# A nanobody against a DnaA N-terminal domain

A tyrosine on a strand marks the middle of this site, with helices alongside. The target is a DnaA N-terminal domain-containing protein from Bacteroidota, possibly just one domain of it, and the binder is a nanobody. All structures and outcomes here come from computation, not from experiment.

Target: MTALTVWNNCLSFVKDNIQLQAYKTWFEPIIPIKLQDNILSVQVPSKFFYEWLEEHYVKLLKVALTKELGKDAKLVYIIKMENNYGK

Starting nanobody: QVQLVESGGGPVEAGGSLRLSCAASGRTSGIFLMAWFRQAPGKEREFLSVLIWVLDLISIADSVKGRFTMSRDPAKITVYLQMNGLKPEDTAVYYCAAQTSGGFVFVEDPSNYDDWGQGTQVTVSS

A model of the two together, with the target as the first chain:
């Protein structure tokens, strides 16, 4: 499965469990970057986005990712990806 | 537990370049993140760059993008920080850090890193 496929499945679960405006504000701006094994990396717009997600949605995200990647699922937040990533 | 040793610091003239190395030893098979931070006198520790080891993915802070480049030598479990166009404002102790626990992490938060090197001093003269 790709990072995009896994993330879209997680978002489908999240969307069913929060208000639409919260989903659009806090989850639509998140960009899936890379998936390998049970490790998903996503890009958030700012440190403030990460802090808000951690405070309000970490449990929901954990449930969603566990369903997709198993109980040892890992999520890595970055703000900017280097232009030459993958080297 | 992972042991981290930074090297390659020292004095350099403004506009110059340095390459820092961080060699990891000990229980290195579990390394998830390796990162570079720096701390200038009187300031908080500043995130510079991280390698997400398994993903071979690098994130770098905007403040040094275009001047600093991170890379790795997977044979030695070693990461490098190439620093170009150095300025007096880059004067700091540069730290290597590692995280082995995984989970849900924000790479720029120093509290997410379990092991730290002792640091290497970089001093940029004008």

Numbering is sequential along each chain, not by an antibody scheme. The nanobody's CDR3 pairs backbone to backbone with target L75 and that tyrosine, Y77, while CDR1 and CDR2 cover the neighboring strands. Each candidate changes the nanobody and is compared with the working design, the best so far.

## CDR2 and the paired strand

Is binding impaired by D to S at position 56? This CDR2 aspartate only grazes target K34.

Result: No, predicted binding is preserved, and the working design stays. Serine grazes K34 too, suggesting that the negative charge adds little.

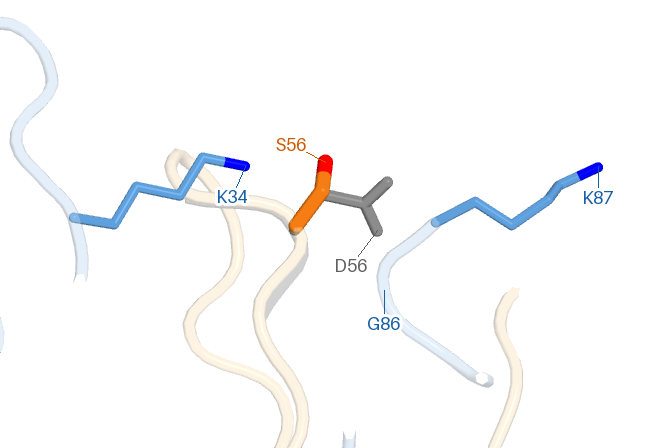
D to S at position 56 near target K34, with the old side chain gray, the new one orange and target residues blue. The close-ups each come from a single predicted structure, whose polar contacts are dashed; the text counts only contacts that most of the models share.

Should F to Y at position 106 and V to L at position 107 go into affinity maturation? In CDR3, F106 lies against target K47, Y50, Y77 and I79, while V107 pairs with the Y77 backbone and touches I78.

Result: No, together they seem to undermine modelled binding. Tyrosine loses Y77, and leucine shifts to V76, giving up the backbone bond. CDR2 gains a hydrogen bond to target Q36 but loses those to K80 and E82. Disturbed strand pairing is a plausible cause.

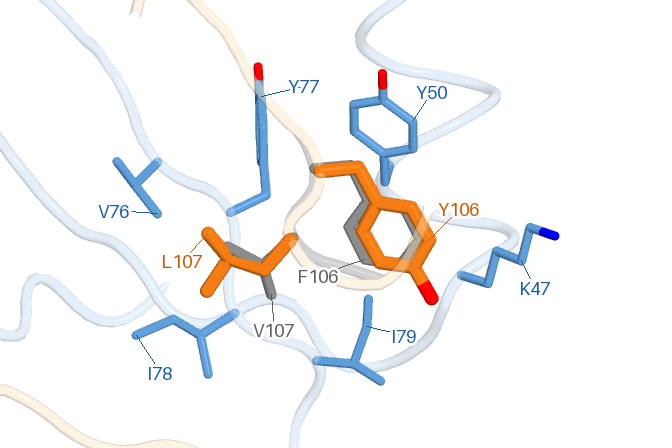
F to Y at position 106 and V to L at position 107, with target Y50, V76 and Y77.

Does binding get worse or better with D to H at position 56, L to K at position 57 and F to L at position 106? D56 brushes target K34, L57 in CDR2 rests on I33, M81 and Y85, and F106 sits by Y50 and Y77.

Result: Much worse, by prediction. No reliable bound structure emerges, so contacts offer no explanation, although lysine seems ill suited to a hydrophobic patch.

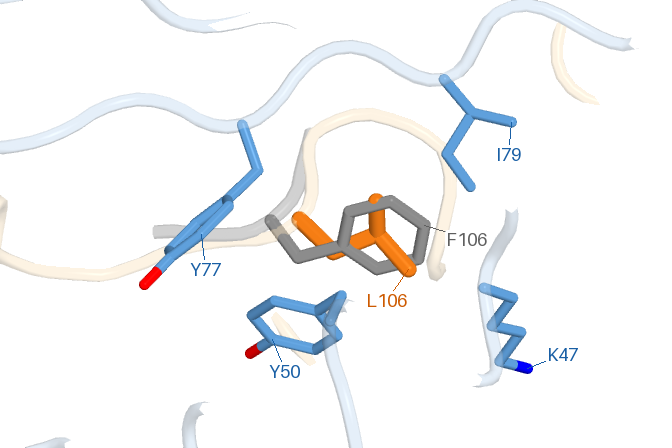
F to L at position 106, with target K47, Y50, Y77 and I79.

## Across the three loops

How would F to M at position 32, L to Q at position 55 and F to Q at position 106 alter the interaction? F32 in CDR1 covers target I39, K74 and V76. L55 in CDR2 touches K34, Q36 and I39, with a backbone hydrogen bond to K34, and F106 meets Y50 and Y77.

Result: They would be expected to weaken it. The binding geometry becomes uncertain. Two polar glutamines in place of hydrophobic side chains may be the trouble.

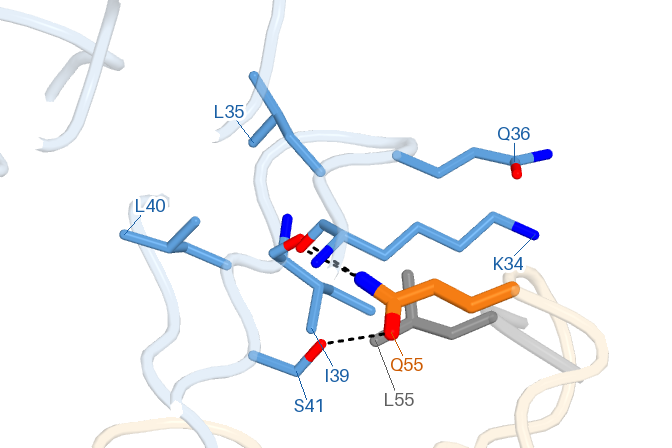
L to Q at position 55, with target K34, Q36 and I39.

What happens with G to I at position 102 and G to Y at position 103? In CDR3, G102 skims target K74 and G103 pairs with the L75 backbone.

Result: Predicted binding falls sharply, and the complex cannot be modelled with confidence. Bulky side chains may crowd the approach to the strand.

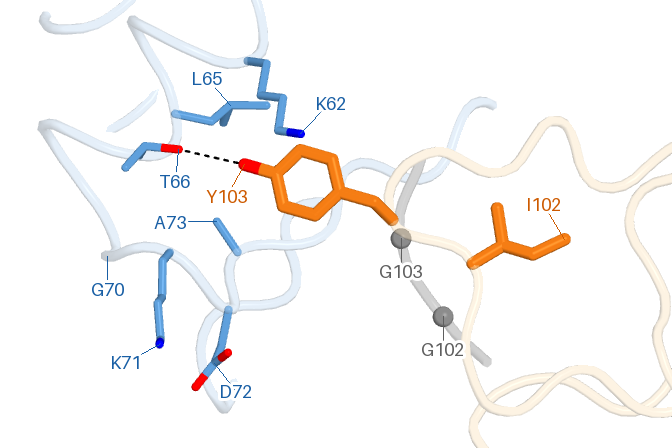
G to I at position 102 and G to Y at position 103, with target K62, L65 and A73.

Would a candidate with F to L at position 32 outcompete the working design? The phenylalanine presses on target I39, K74 and V76.

Result: Yes, by a wide predicted margin, and it becomes the working design. Leucine touches the same three residues, so contacts alone do not explain the gain. A smaller hydrophobic side chain may simply fit better.

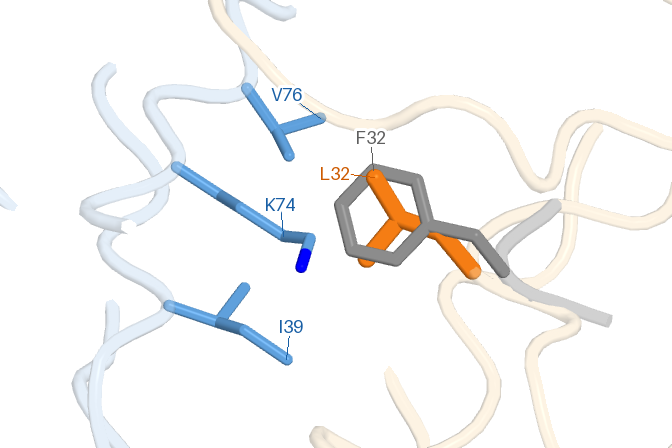
F to L at position 32, with target I39, K74 and V76.

## CDR3 between strand and helices

Is binding impaired by G to S at position 103, F to L at position 106 and E to S at position 108? G103 pairs with target L75, F106 contacts K47, Y50, Y77 and I79, and E108, also in CDR3, leans on I79.

Result: No, modelled binding holds about level, and the changes are not kept. The L75 pairing survives and the G102 backbone gains a hydrogen bond to target K74. However, L106 misses K47 and S108 hardly reaches I79, so gains and losses may cancel.

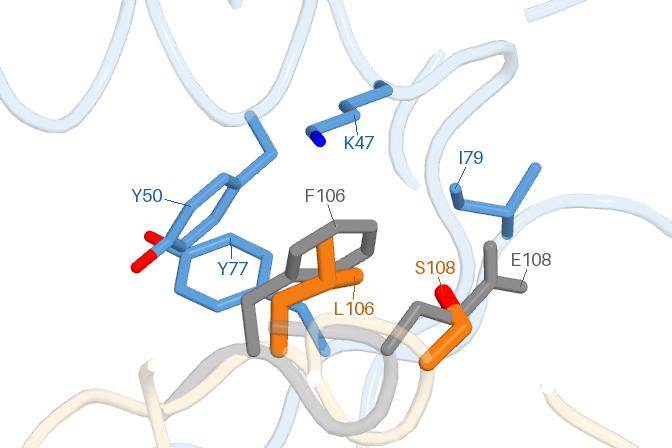
F to L at position 106 and E to S at position 108, with target Y50, Y77 and I79.

Should F to L at position 106 go into affinity maturation by itself? The ring touches target K47, Y50, Y77 and I79.

Result: No, alone it lowers predicted binding. Leucine retains all these neighbors, though it may fill the space between them less fully.

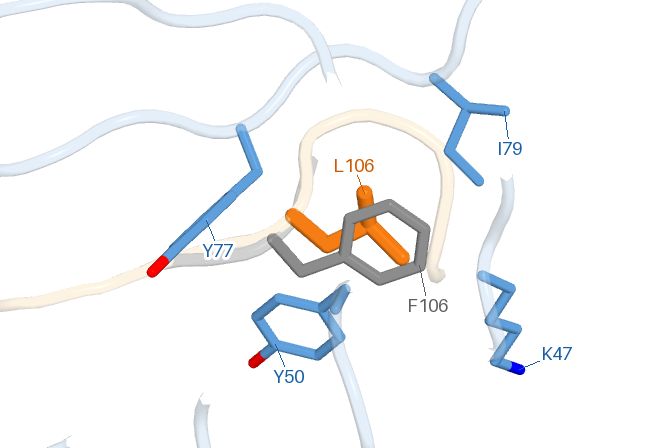
F to L at position 106, amid target K47, Y50, Y77 and I79.

Does binding get worse or better with G to S at position 103 and V to L at position 107? The old residues pair with target L75 and Y77 respectively, and the valine also touches I78.

Result: Far worse, the modelling indicates. Serine keeps its pairing, but leucine again moves to V76 and loses the Y77 bond. F106 also lets go of Y77, and E108 of I79. The repeat casts suspicion on leucine, which favors strands less than valine does.

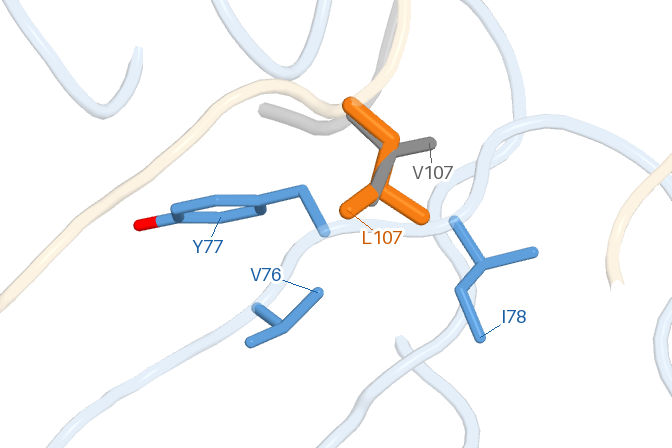
V to L at position 107, with target V76, Y77 and I78.

How would G to S at position 103, F to H at position 104 and F to L at position 106 alter the interaction? G103 pairs with target L75, F104 in CDR3 lies against V58, L61, K62, L65 and L75, and F106 sits by Y50 and Y77.

Result: They are predicted to strengthen it, and all three enter the working design. Histidine hydrogen-bonds to target E54 and touches K62 and L75, while S103 and L106 keep their predecessors' contacts. Hydrogen bonds appear from the G102 backbone to K74 and from E108 to the I79 backbone. These polar links may outweigh the lost packing, but no single change can claim the credit.

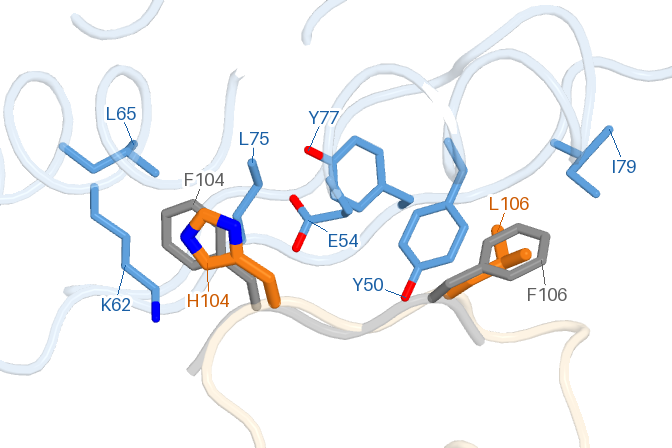
F to H at position 104 and F to L at position 106, with target E54, K62 and Y77.

## The flanks of the paired strand

What happens with D to N at position 56, H to F at position 104 and D to K at position 109? D56 grazes target K34, H104 bonds to E54, and D109 in CDR3 forms a salt bridge with K47.

Result: Predicted binding drops steeply. Asparagine still grazes K34, and phenylalanine trades the E54 bond for packing around L61 and L65. Lysine finds no stable partner and may repel K47. Although I52 gains target I78, L106 loses K47 and E108 its I79 bond.

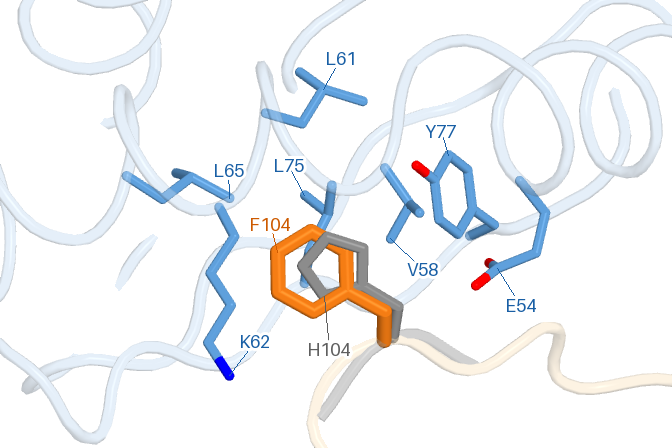
H to F at position 104, with target E54, L61 and L65.

Would D to E at position 109 outcompete the working design? The aspartate pairs with the positive charge of target K47.

Result: Plausibly not; they look evenly matched in the model, and aspartate stays. Glutamate keeps the salt bridge, so either length appears to serve.

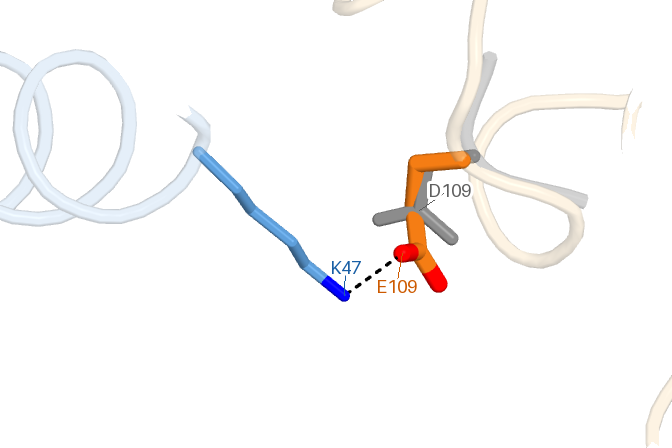
D to E at position 109, with target K47.

Is binding impaired by D to N at position 56 and E to D at position 108? D56 is marginally in touch with target K34, while E108 rests on I78 and I79 and bonds to the I79 backbone.

Result: Yes, severely, according to the prediction. Asparagine only skims K34, G86 and K87. Aspartate barely meets I79 and loses the bond, perhaps because it is too short. A new salt bridge from nanobody K65 to target E82 does not compensate.

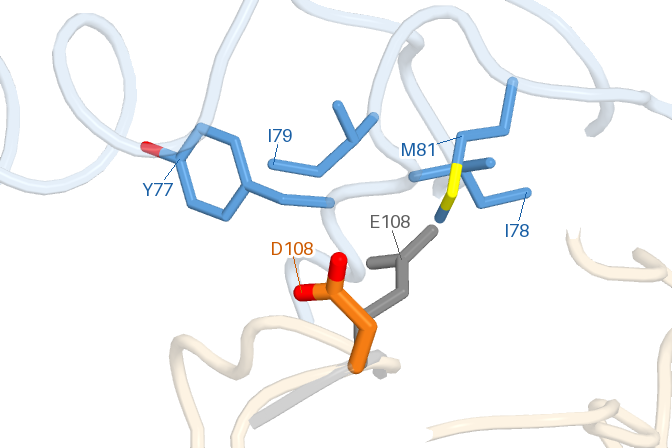
E to D at position 108, with target I78 and I79.

## CDR3 along the helices

Should S to A at position 103 and L to E at position 106 go into affinity maturation? S103 pairs with target L75, and L106 nestles among K47, Y50, Y77 and I79.

Result: No, they seem to undermine computed binding badly. Alanine keeps the pairing, but glutamate loses K47, and E108 loses its I79 bond. Placing a charge against aromatic and hydrophobic residues is the likelier cost.

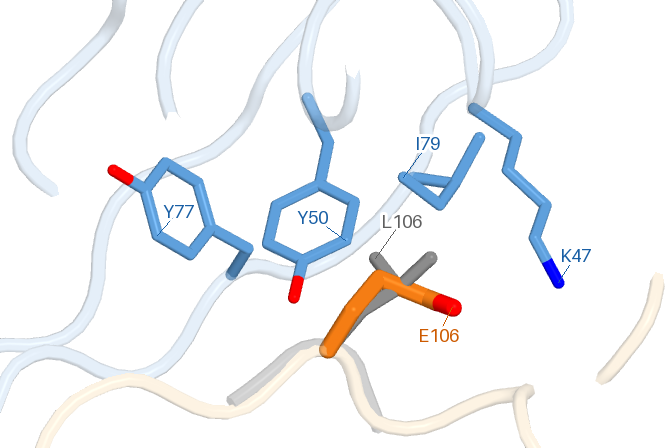
L to E at position 106, with target K47, Y50, Y77 and I79.

Does binding get worse or better with H to Q at position 104 and N to S at position 112? H104 bonds to target E54 and touches K62 and L75, while N112 in CDR3 just brushes Y50.

Result: Better, by prediction, and both changes join the working design. Glutamine rests on target V58 and hydrogen-bonds to its backbone, whereas serine makes no lasting contact. The new bond may explain the gain, though neither change is tested alone.

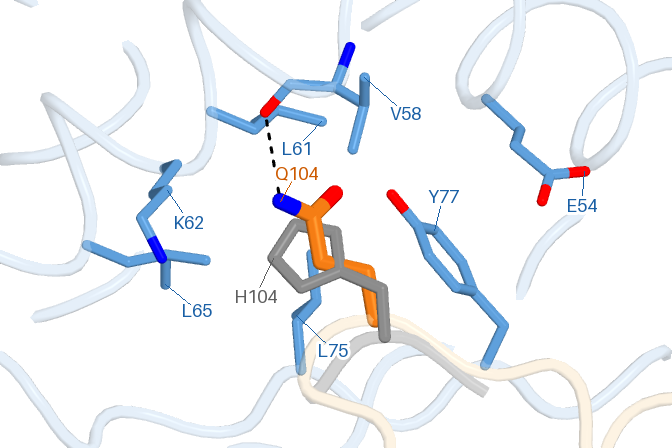
H to Q at position 104, with target E54, V58 and K62.

How would L to I at position 106 and E to W at position 108 alter the interaction? L106 touches target K47, Y50, Y77 and I79, and E108 lies on I78 and bonds to the I79 backbone.

Result: They would greatly weaken it in the model. Tryptophan spreads over V44, K47, Y50 and Y77 to I79 but lacks the bond, and isoleucine retains only Y50 and Y77. L57 picks up target I33, Q104 swaps V58 packing for a Y77 bond, and L32 loses V76. The large ring may push the loops out of place.

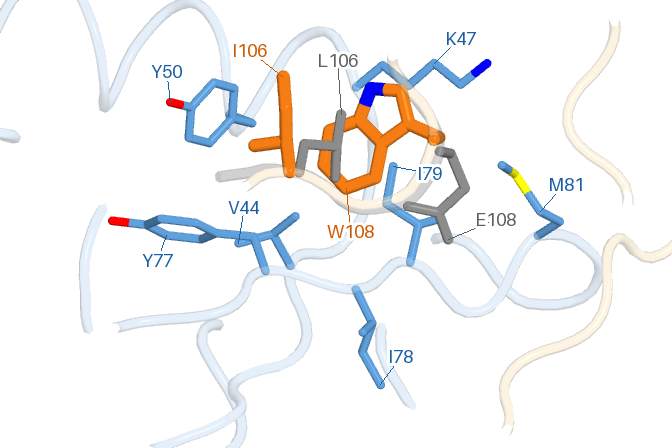
L to I at position 106 and E to W at position 108, with target K47, Y50 and I79.

What happens with Q to Y at position 104? The glutamine lies against target V58 and bonds to its backbone.

Result: Predicted binding goes down, so glutamine stays. Tyrosine settles against K62, L65 and L75, packing that apparently cannot replace the hydrogen bond.

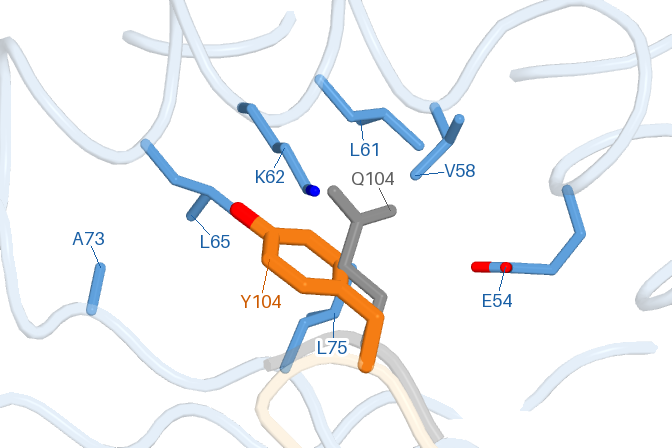
Q to Y at position 104, with target V58, K62, L65 and L75.

## What this target wants

The best design carries L32, S103, Q104, L106 and S112. Its interface is modelled with confidence, and its predicted binding is far better than at the start.

Final nanobody: QVQLVESGGGPVEAGGSLRLSCAASGRTSGILLMAWFRQAPGKEREFLSVLIWVLDLISIADSVKGRFTMSRDPAKITVYLQMNGLKPEDTAVYYCAAQTSGSQVLVEDPSSYDDWGQGTQVTVSS

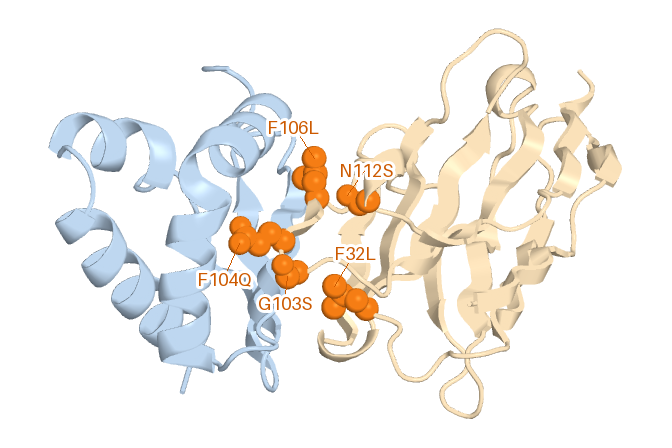
The final complex, with the target pale blue, the nanobody pale orange and the changed side chains as orange spheres.

The predictions favor intact backbone pairing of nanobody positions 103, 105 and 107 with target L75 and Y77, using small residues at 102 and 103 and valine at 107. Position 32 prefers leucine to phenylalanine over target I39 and V76, with L55 covering the patch from K34 to S41.

Position 104 does best with a polar side chain that hydrogen-bonds toward the helices, especially glutamine. Position 106 appears to need hydrophobic packing against target Y50 and Y77, although leucine comes out ahead there only alongside other changes. Glutamate suits 108, where it reaches the I79 backbone, and either acid at 109 can pair with K47.

The predictions discourage tyrosine at 104 and, less certainly because the changes come in groups, bulk at 102 and 103, charge at 106, leucine at 107, aspartate or tryptophan at 108, and lysine at 109.